# A nanobody against a bacterial periplasmic heavy metal sensor

The starting design was a nanobody that lay across the helices of a bacterial periplasmic heavy metal sensor, touching it with all three CDR loops. All structures and binding outcomes here are computational estimates, and none has been measured.

Target sequence: MQQQRTIGLKPEQRTTITRAIQEFQTKVLDLQWQMQDETQRLTELLDKPAVDQTAALAQIDKLLAVERDVKRAHIGLLIQIKNNLTADQQARLRQVSSP

Starting nanobody: QVQLVESGGGPVEAGGSLRLSCAASGRTLSIYAMAWFRQAPGKEREFLSVLEWELGSTSIADSVKGRFTMSRDPAKITVYLQMNGLKPEDTAVYYCAALLPQNIFLIGDPSGYDDWGQGTQVTVSS

This is the structural model for those sequences.
Amino acid sequence: MQQQRTIGLKPEQRTTITRAIQEFQTKVLDLQWQMQDETQRLTELLDKPAVDQTAALAQIDKLLAVERDVKRAHIGLLIQIKNNLTADQQARLRQVSSP
Amino acid sequence: QVQLVESGGGPVEAGGSLRLSCAASGRTLSIYAMAWFRQAPGKEREFLSVLEWELGSTSIADSVKGRFTMSRDPAKITVYLQMNGLKPEDTAVYYCAALLPQNIFLIGDPSGYDDWGQGTQVTVSS
């Protein structure tokens, strides 16, 4: 069942939303790798017998920056999709997500 | 891709409660939402609930509203389904699934979910 057609997206809306999703997917893939790398580095710092607190806390800041970028990417995509929909389309989407 | 592992199923008496868990791993940062479905023998998969990951907002199907609640633990990339007042008709395999943004308009449709757990059996005796 194609709920996208039930919502009535016009071709221009599909193109804009598809581009936004593709850009989001590329960005999140990069952030996934960054998250894995920065987590590994924190683990290595914490596994030492004598932990360098300054280095470990700086590494936490790097992880938090990646997490912030992830949230911004998700919320940014949601805003782009919402702003590309009419009020009626947004109402239909809420009905589908609350079966 | 995303790997999903459900747990917490099992036998339970009517009127009882269970809490299902689903842990996600792999390429989890692209997940838009996580959902619970169930499938009783001889029936199609039934949508139960969905949680939009970054906002934490939930929607729940009318058939279980008031009895089932969905929640998350963002530190573990884990969602939960709290099931109260269980009835024999709730007997089913319960599945966790992950929704990617390209399928945002298919939230209630099993065909919109490419990543599924193996399922966990819930059996409610009278």

Numbering runs sequentially along each chain, with no antibody scheme. In CDR1, nanobody L29 sat among target L31, Q32, M35 and V70. In CDR2, E54 formed a salt bridge with target K71, and L55 rested on target I75 and L78. CDR3 reached from target F24 to both ends of the target chain, placing F105 against target Q3, I7, L9, I17 and L93.

## CDR3 and the neighbouring loops

The first variant combined P101G, F105I and G108I. Besides F105 in its largely hydrophobic site, this replaced a proline lying on target F24 and L77 and a glycine grazing target V96. Predicted binding was sharply reduced, and no reliable pose emerged. Losing a proline and replacing a glycine could both reshape the loop, so the lost ring need not have been the whole cause.

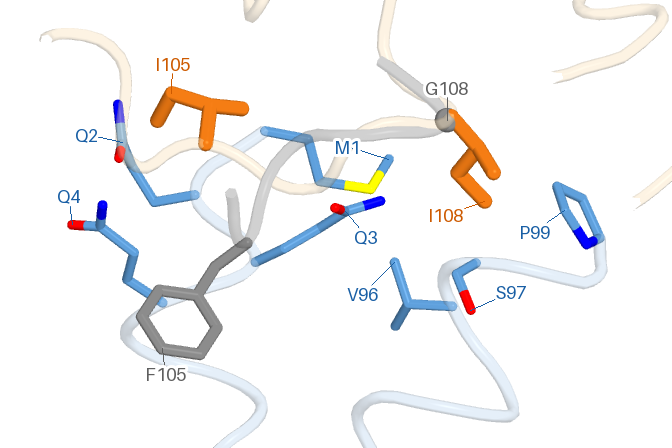
F105I and G108I laid onto the earlier pose near target Q3, V96 and S97, with old side chains gray, new ones orange and target residues blue. Only one of the repeated predictions is pictured each time, with dashes for its possible hydrogen bonds; the discussion ignores those that don't recur across predictions.

Next came L29T, I31L and E54A. Nanobody L29 had supplemented its packing with backbone hydrogen bonds to target Q32 and H74, I31 had brushed H74, and E54 had paired with target K71. This reduced predicted binding and left the pose uncertain. Shortening the side chains at 29 and 54 probably gave up both hydrophobic burial and a charge pair.

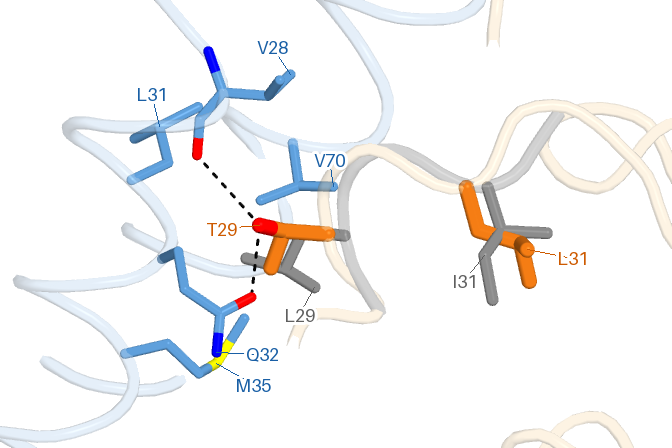
L29T and I31L beside target V28, L31, Q32, M35 and V70.

L55F, S59I and F105H changed the leucine on target I75 and L78, a serine skimming target S97, and the CDR3 phenylalanine. Predicted binding was greatly reduced, with no dependable placement. Histidine keeps a ring but is more polar, a plausible mismatch for leucine and isoleucine neighbours.

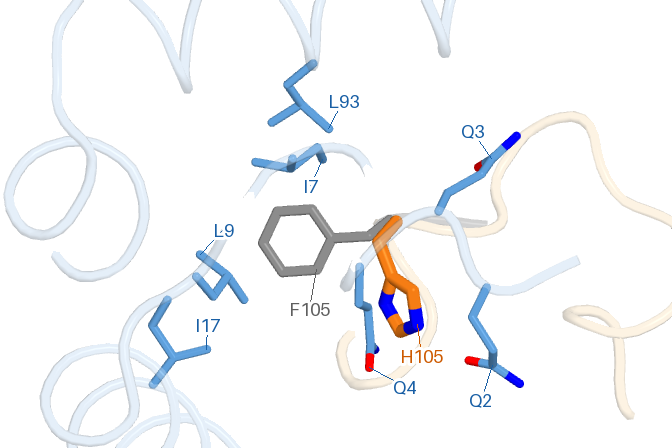
F105H laid onto the earlier pose among target Q3, I7, L9, I17 and L93.

Another variant carried S30D, F105L and I107R. Nanobody S30 had lightly touched target F24, V28 and H74, while I107, just beyond the F105 site, lay on target S97. The result was reduced predicted binding and an unresolved pose. Leucine preserved hydrophobic character at 105, but its smaller size or either new charge may have been costly.

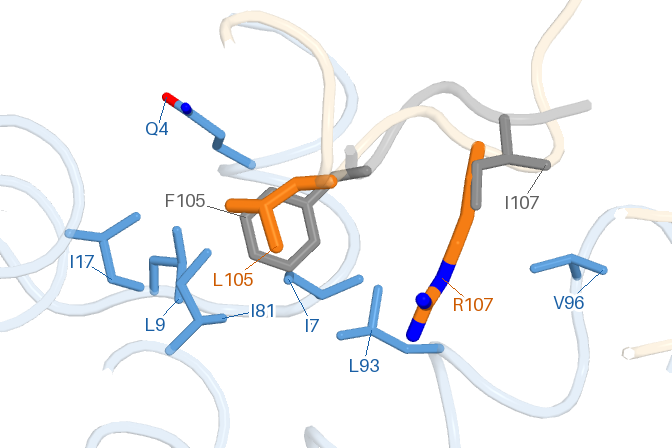
F105L and I107R near target I7, L9, I17, L93 and V96.

## The helical face around target V28 and H74

L29F and E54Y, again made on the starting design, replaced the leucine beside target M35 and V70 and the glutamate on target K71 and H74. Predicted binding improved, making this the running best. F29 kept the leucine's contacts and also reached target V66. Y54 gave up the salt bridge but lay against target V70, K71 and H74. Broader packing seems to have outweighed the charge pair, although neither swap was tested alone.

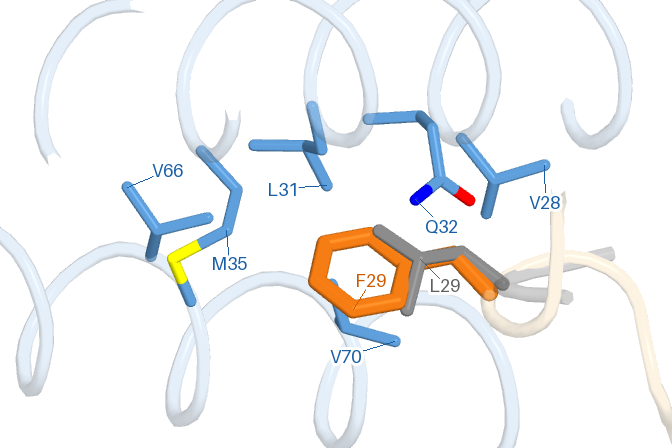
L29F among target L31, Q32, M35, V66 and V70.

Onto that design went S30F, Y32F and E52Q. The serine had only grazed target V28 and H74, the tyrosine lay on target L78, and the glutamate had no lasting contact. The combination improved predicted binding and was carried forward. F30 now covered target Q25, V28 and L29, F32 stayed on L78, and Q52 just reached it. Nanobody Q102 gained target I21, while T28 lost its backbone hydrogen bond to target Q32. The new packing at 30 is an attractive explanation, but the three swaps share the credit.

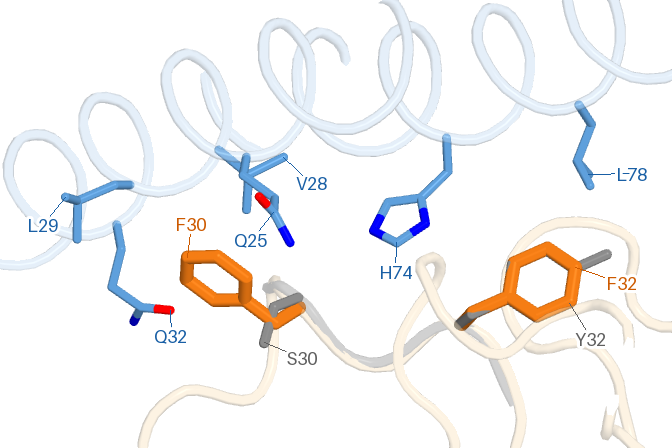
S30F and Y32F with target Q25, V28, L29 and L78.

F30H and Y54S then altered the ring on target Q25, V28 and L29 and the ring on target V70, K71 and H74. Predicted binding was reduced. H30 kept its neighbours and added a hydrogen bond to the Q25 backbone, but S54 held only H74, and nanobody F29 lost target V66. The added bond apparently could not repay the lost packing.

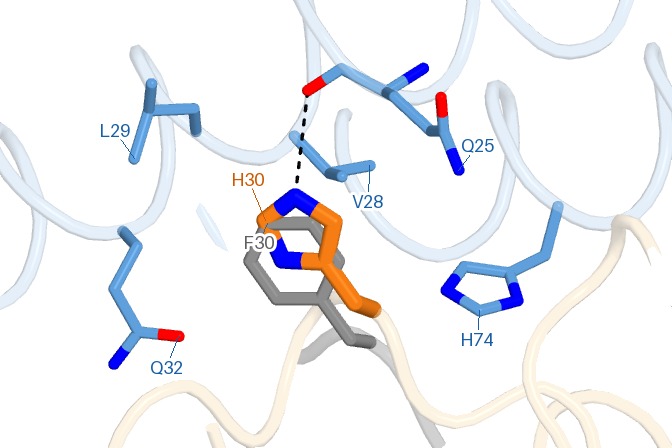
F30H against target Q25, V28 and L29.

## The target's N-terminus and the patch around F24 and L78

The next variant brought together F32L, L106Y and P110E. F32 had rested on target L78 and L106 on target Q3, whereas P110 had no steady partner. With predicted binding improved, it became the running best. L32 now met target F24, and Y106 lay on target M1 and Q3, hydrogen bonding to the M1 backbone. E110 found no steady partner either.

Elsewhere, nanobody T28 regained its bond to target Q32, S59 met target P99 and P101 met target Q25, while contacts with target I21, I75 and L77 lapsed. Tyrosine's reach and hydroxyl may suit the chain end, but the gain could also reflect this wider resettling.

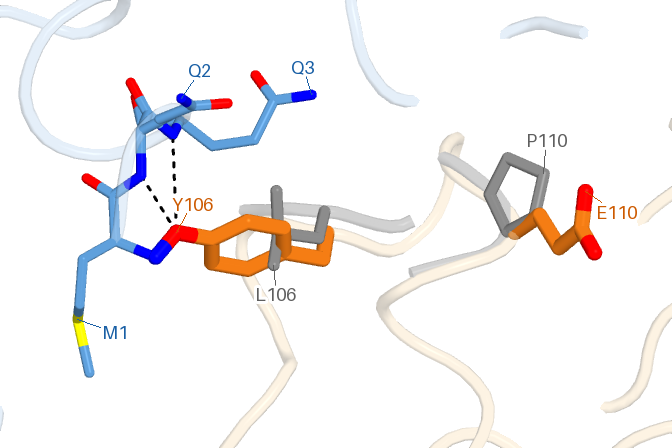
L106Y and P110E with target M1, Q2 and Q3.

L32F, I104L and S111A changed the leucine on target F24, the isoleucine on target I81 and a serine with no stable contact. Together they reduced predicted binding. F32 spread over target F24, H74, L77 and L78, but L104 moved from I81 to L78 and the nanobody T28 hydrogen bond disappeared. Isoleucine's branching may fit beside I81 better than leucine's.

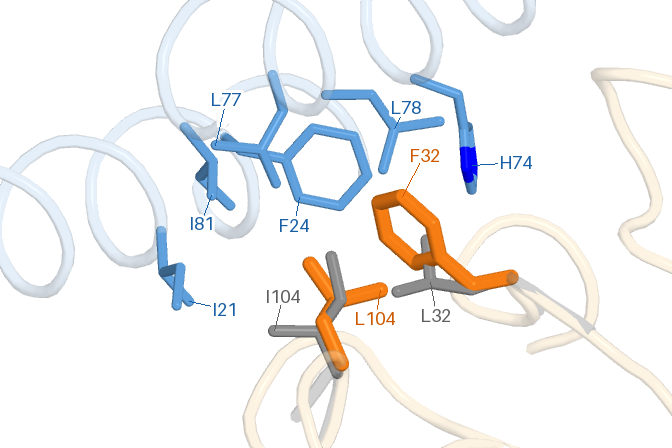
L32F and I104L among target F24, H74, L77, L78 and I81.

In the variant with L32G, V50L and Y54F, the old leucine had touched target F24, the valine had skimmed target S97, and the tyrosine had covered target V70, K71 and H74. Predicted binding was severely reduced, and the nanobody could not be placed reliably. Glycine may have left a gap and loosened CDR1, or the larger residue at 50 may have crowded its neighbours.

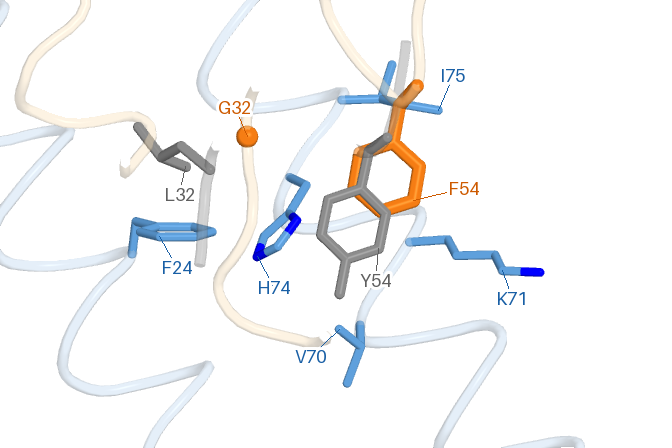
Y54F and L32G near target F24, V70, K71 and H74.

L32F and I104L were also tried as a pair, again replacing the residues on target F24 and I81. Predicted binding was reduced here too, so the earlier loss had not required S111A. F32 settled on target L78, L104 only brushed target I81 and L93, and nanobody P101 lost target Q25. Weaker packing on I81 was a plausible common cause.

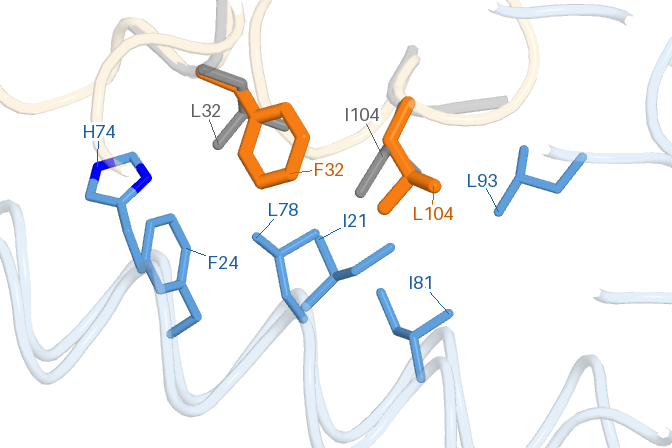
L32F and I104L with target F24, L78, I81 and L93.

Pairing L32F with L100G changed the leucine on target F24 and another leucine with no persistent contact. Predicted binding was essentially unchanged, and the running best stayed. F32 touched target F24, H74, L77 and L78, G100 made no steady contact, and the nanobody T28 hydrogen bond was lost. This points to I104L as the likelier liability in the variants that carried it, unless L100G was compensating here.

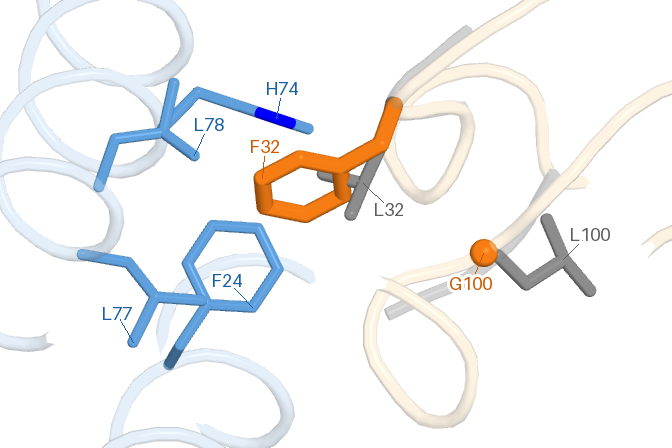
L32F and L100G with target F24, H74, L77 and L78.

## The hydrophobic sites around target M35 and I17

F29V, P101H and F105H came next. In the running best, F29 lay among target L31, Q32, M35, V66 and V70, P101 on target F24 and Q25, and F105 on target L9, I17, I81 and L93. A large reduction in predicted binding followed, with no trustworthy pose. Two separate hydrophobic sites had probably been weakened at once.

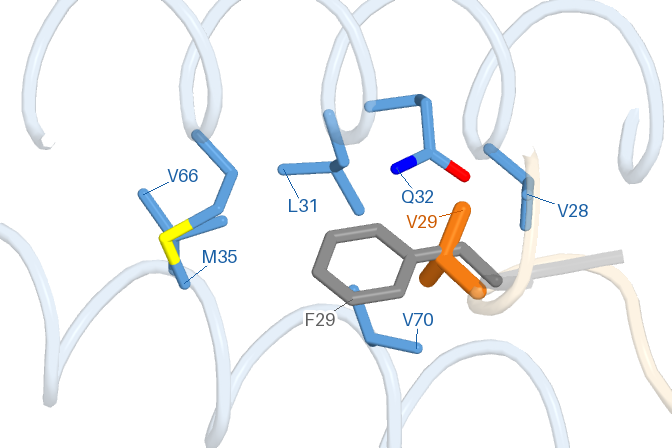
F29V laid onto the earlier pose beside target L31, M35, V66 and V70.

F29T, L55F and F105N replaced the same two phenylalanines, along with the leucine on target L78. Predicted binding was again greatly reduced, and the nanobody shifted. T29 kept only a backbone hydrogen bond to target H74, F55 met target L78, I79 and K82, and nanobody F30 slid off target V28 and L29. N105 touched target T6 and L9 and hydrogen bonded to the backbone from I7 to L9. Those polar contacts seem to have been a poor exchange for buried rings.

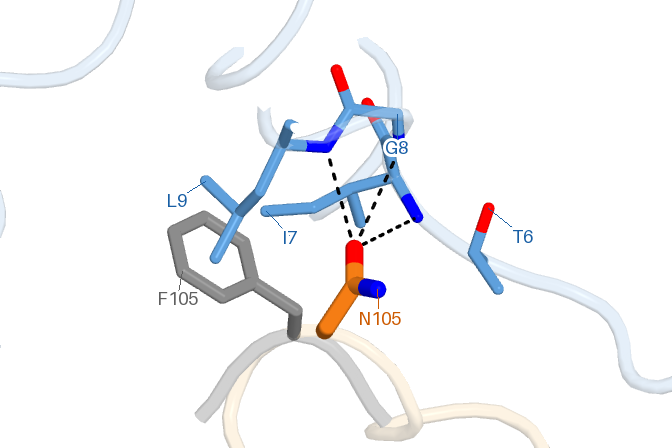
F105N beside target T6, I7, G8 and L9, with the old binder laid onto the new pose.

## The surfaces near target K71 and Q3

Y54F and Y106K exchanged the tyrosine on target V70, K71 and H74 and the tyrosine on target M1 and Q3. This left predicted binding about the same, and neither swap was kept. F54 made the same contacts as before, suggesting that its ring mattered more than the hydroxyl. K106 retained only Q3, so the M1 contacts appeared dispensable.

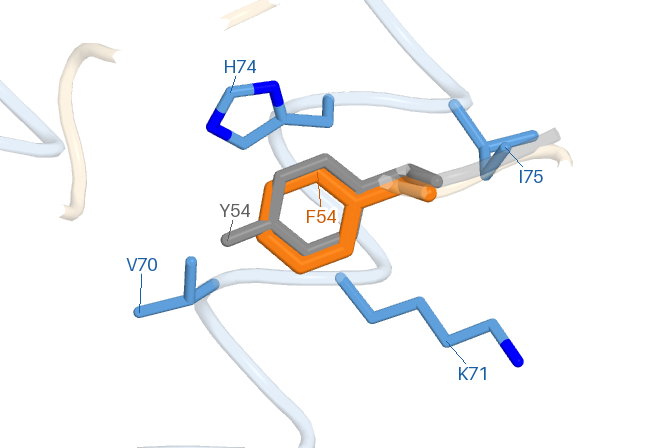
Y54F against target V70, K71, H74 and I75.

I31F, Y54R and D109V changed the tyrosine beside target K71, an isoleucine grazing target H74 and an aspartate grazing target Q3. Predicted binding was strongly reduced, without a credible pose. Arginine might have been repelled by K71, though there were no contacts to distinguish this from damage by the other swaps.

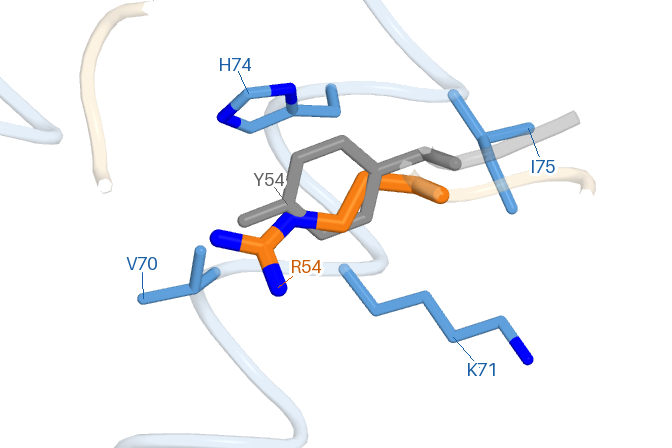
Y54R near target V70, K71, H74 and I75.

F30L and F105Y replaced the ring on target Q25, V28 and L29 and the ring among target L9, I17, I81 and L93. Predicted binding was heavily reduced, and no pose was convincing. Burying a hydroxyl at 105 could have been expensive, and leucine at 30 may have covered too little of the helix.

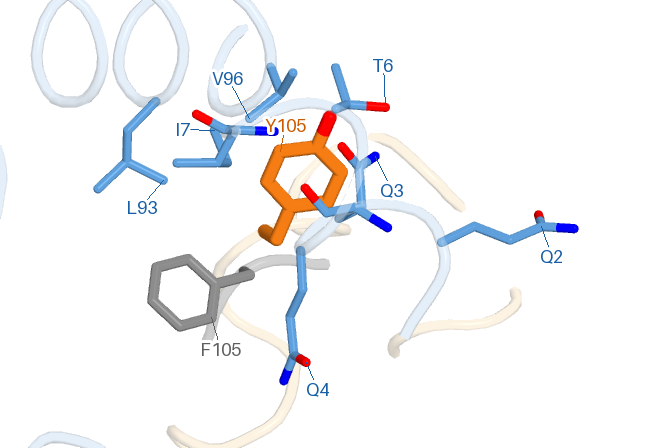
F105Y laid onto the earlier pose near target Q3, T6, I7, L93 and V96.

## The interface as a whole

The best design overall carried L29F, S30F, Y32L, E52Q, E54Y, L106Y and P110E. Its predicted binding was greatly improved over the start, and its interface was modelled with confidence.

Final nanobody: QVQLVESGGGPVEAGGSLRLSCAASGRTFFILAMAWFRQAPGKEREFLSVLQWYLGSTSIADSVKGRFTMSRDPAKITVYLQMNGLKPEDTAVYYCAALLPQNIFYIGDESGYDDWGQGTQVTVSS

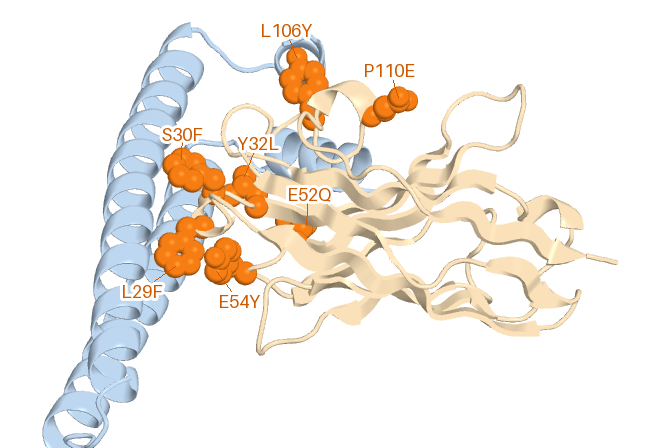
The final complex, with the target pale blue, the nanobody pale orange and side chains that differ from the start as orange spheres.

The predictions favor aromatic packing at separate sites: nanobody F29 beside target M35, V66 and V70, F30 over target Q25, V28 and L29, and tyrosine or phenylalanine at 54 against target V70, K71 and H74. In CDR3 they favor I104 on target I81 and F105 among target L9, I17, I81 and L93. Every variant that replaced F105 fared worse, although each also carried other swaps.

Nanobody L55 and P101 supply supporting packing. Position 32 appears to accept leucine or phenylalanine, and 106 tyrosine or lysine. With the caution that swaps always came in groups, the predictions argue against small or polar residues at 29, glycine at 32, small residues or arginine at 54, leucine at 104, and anything smaller or more polar than phenylalanine at 105.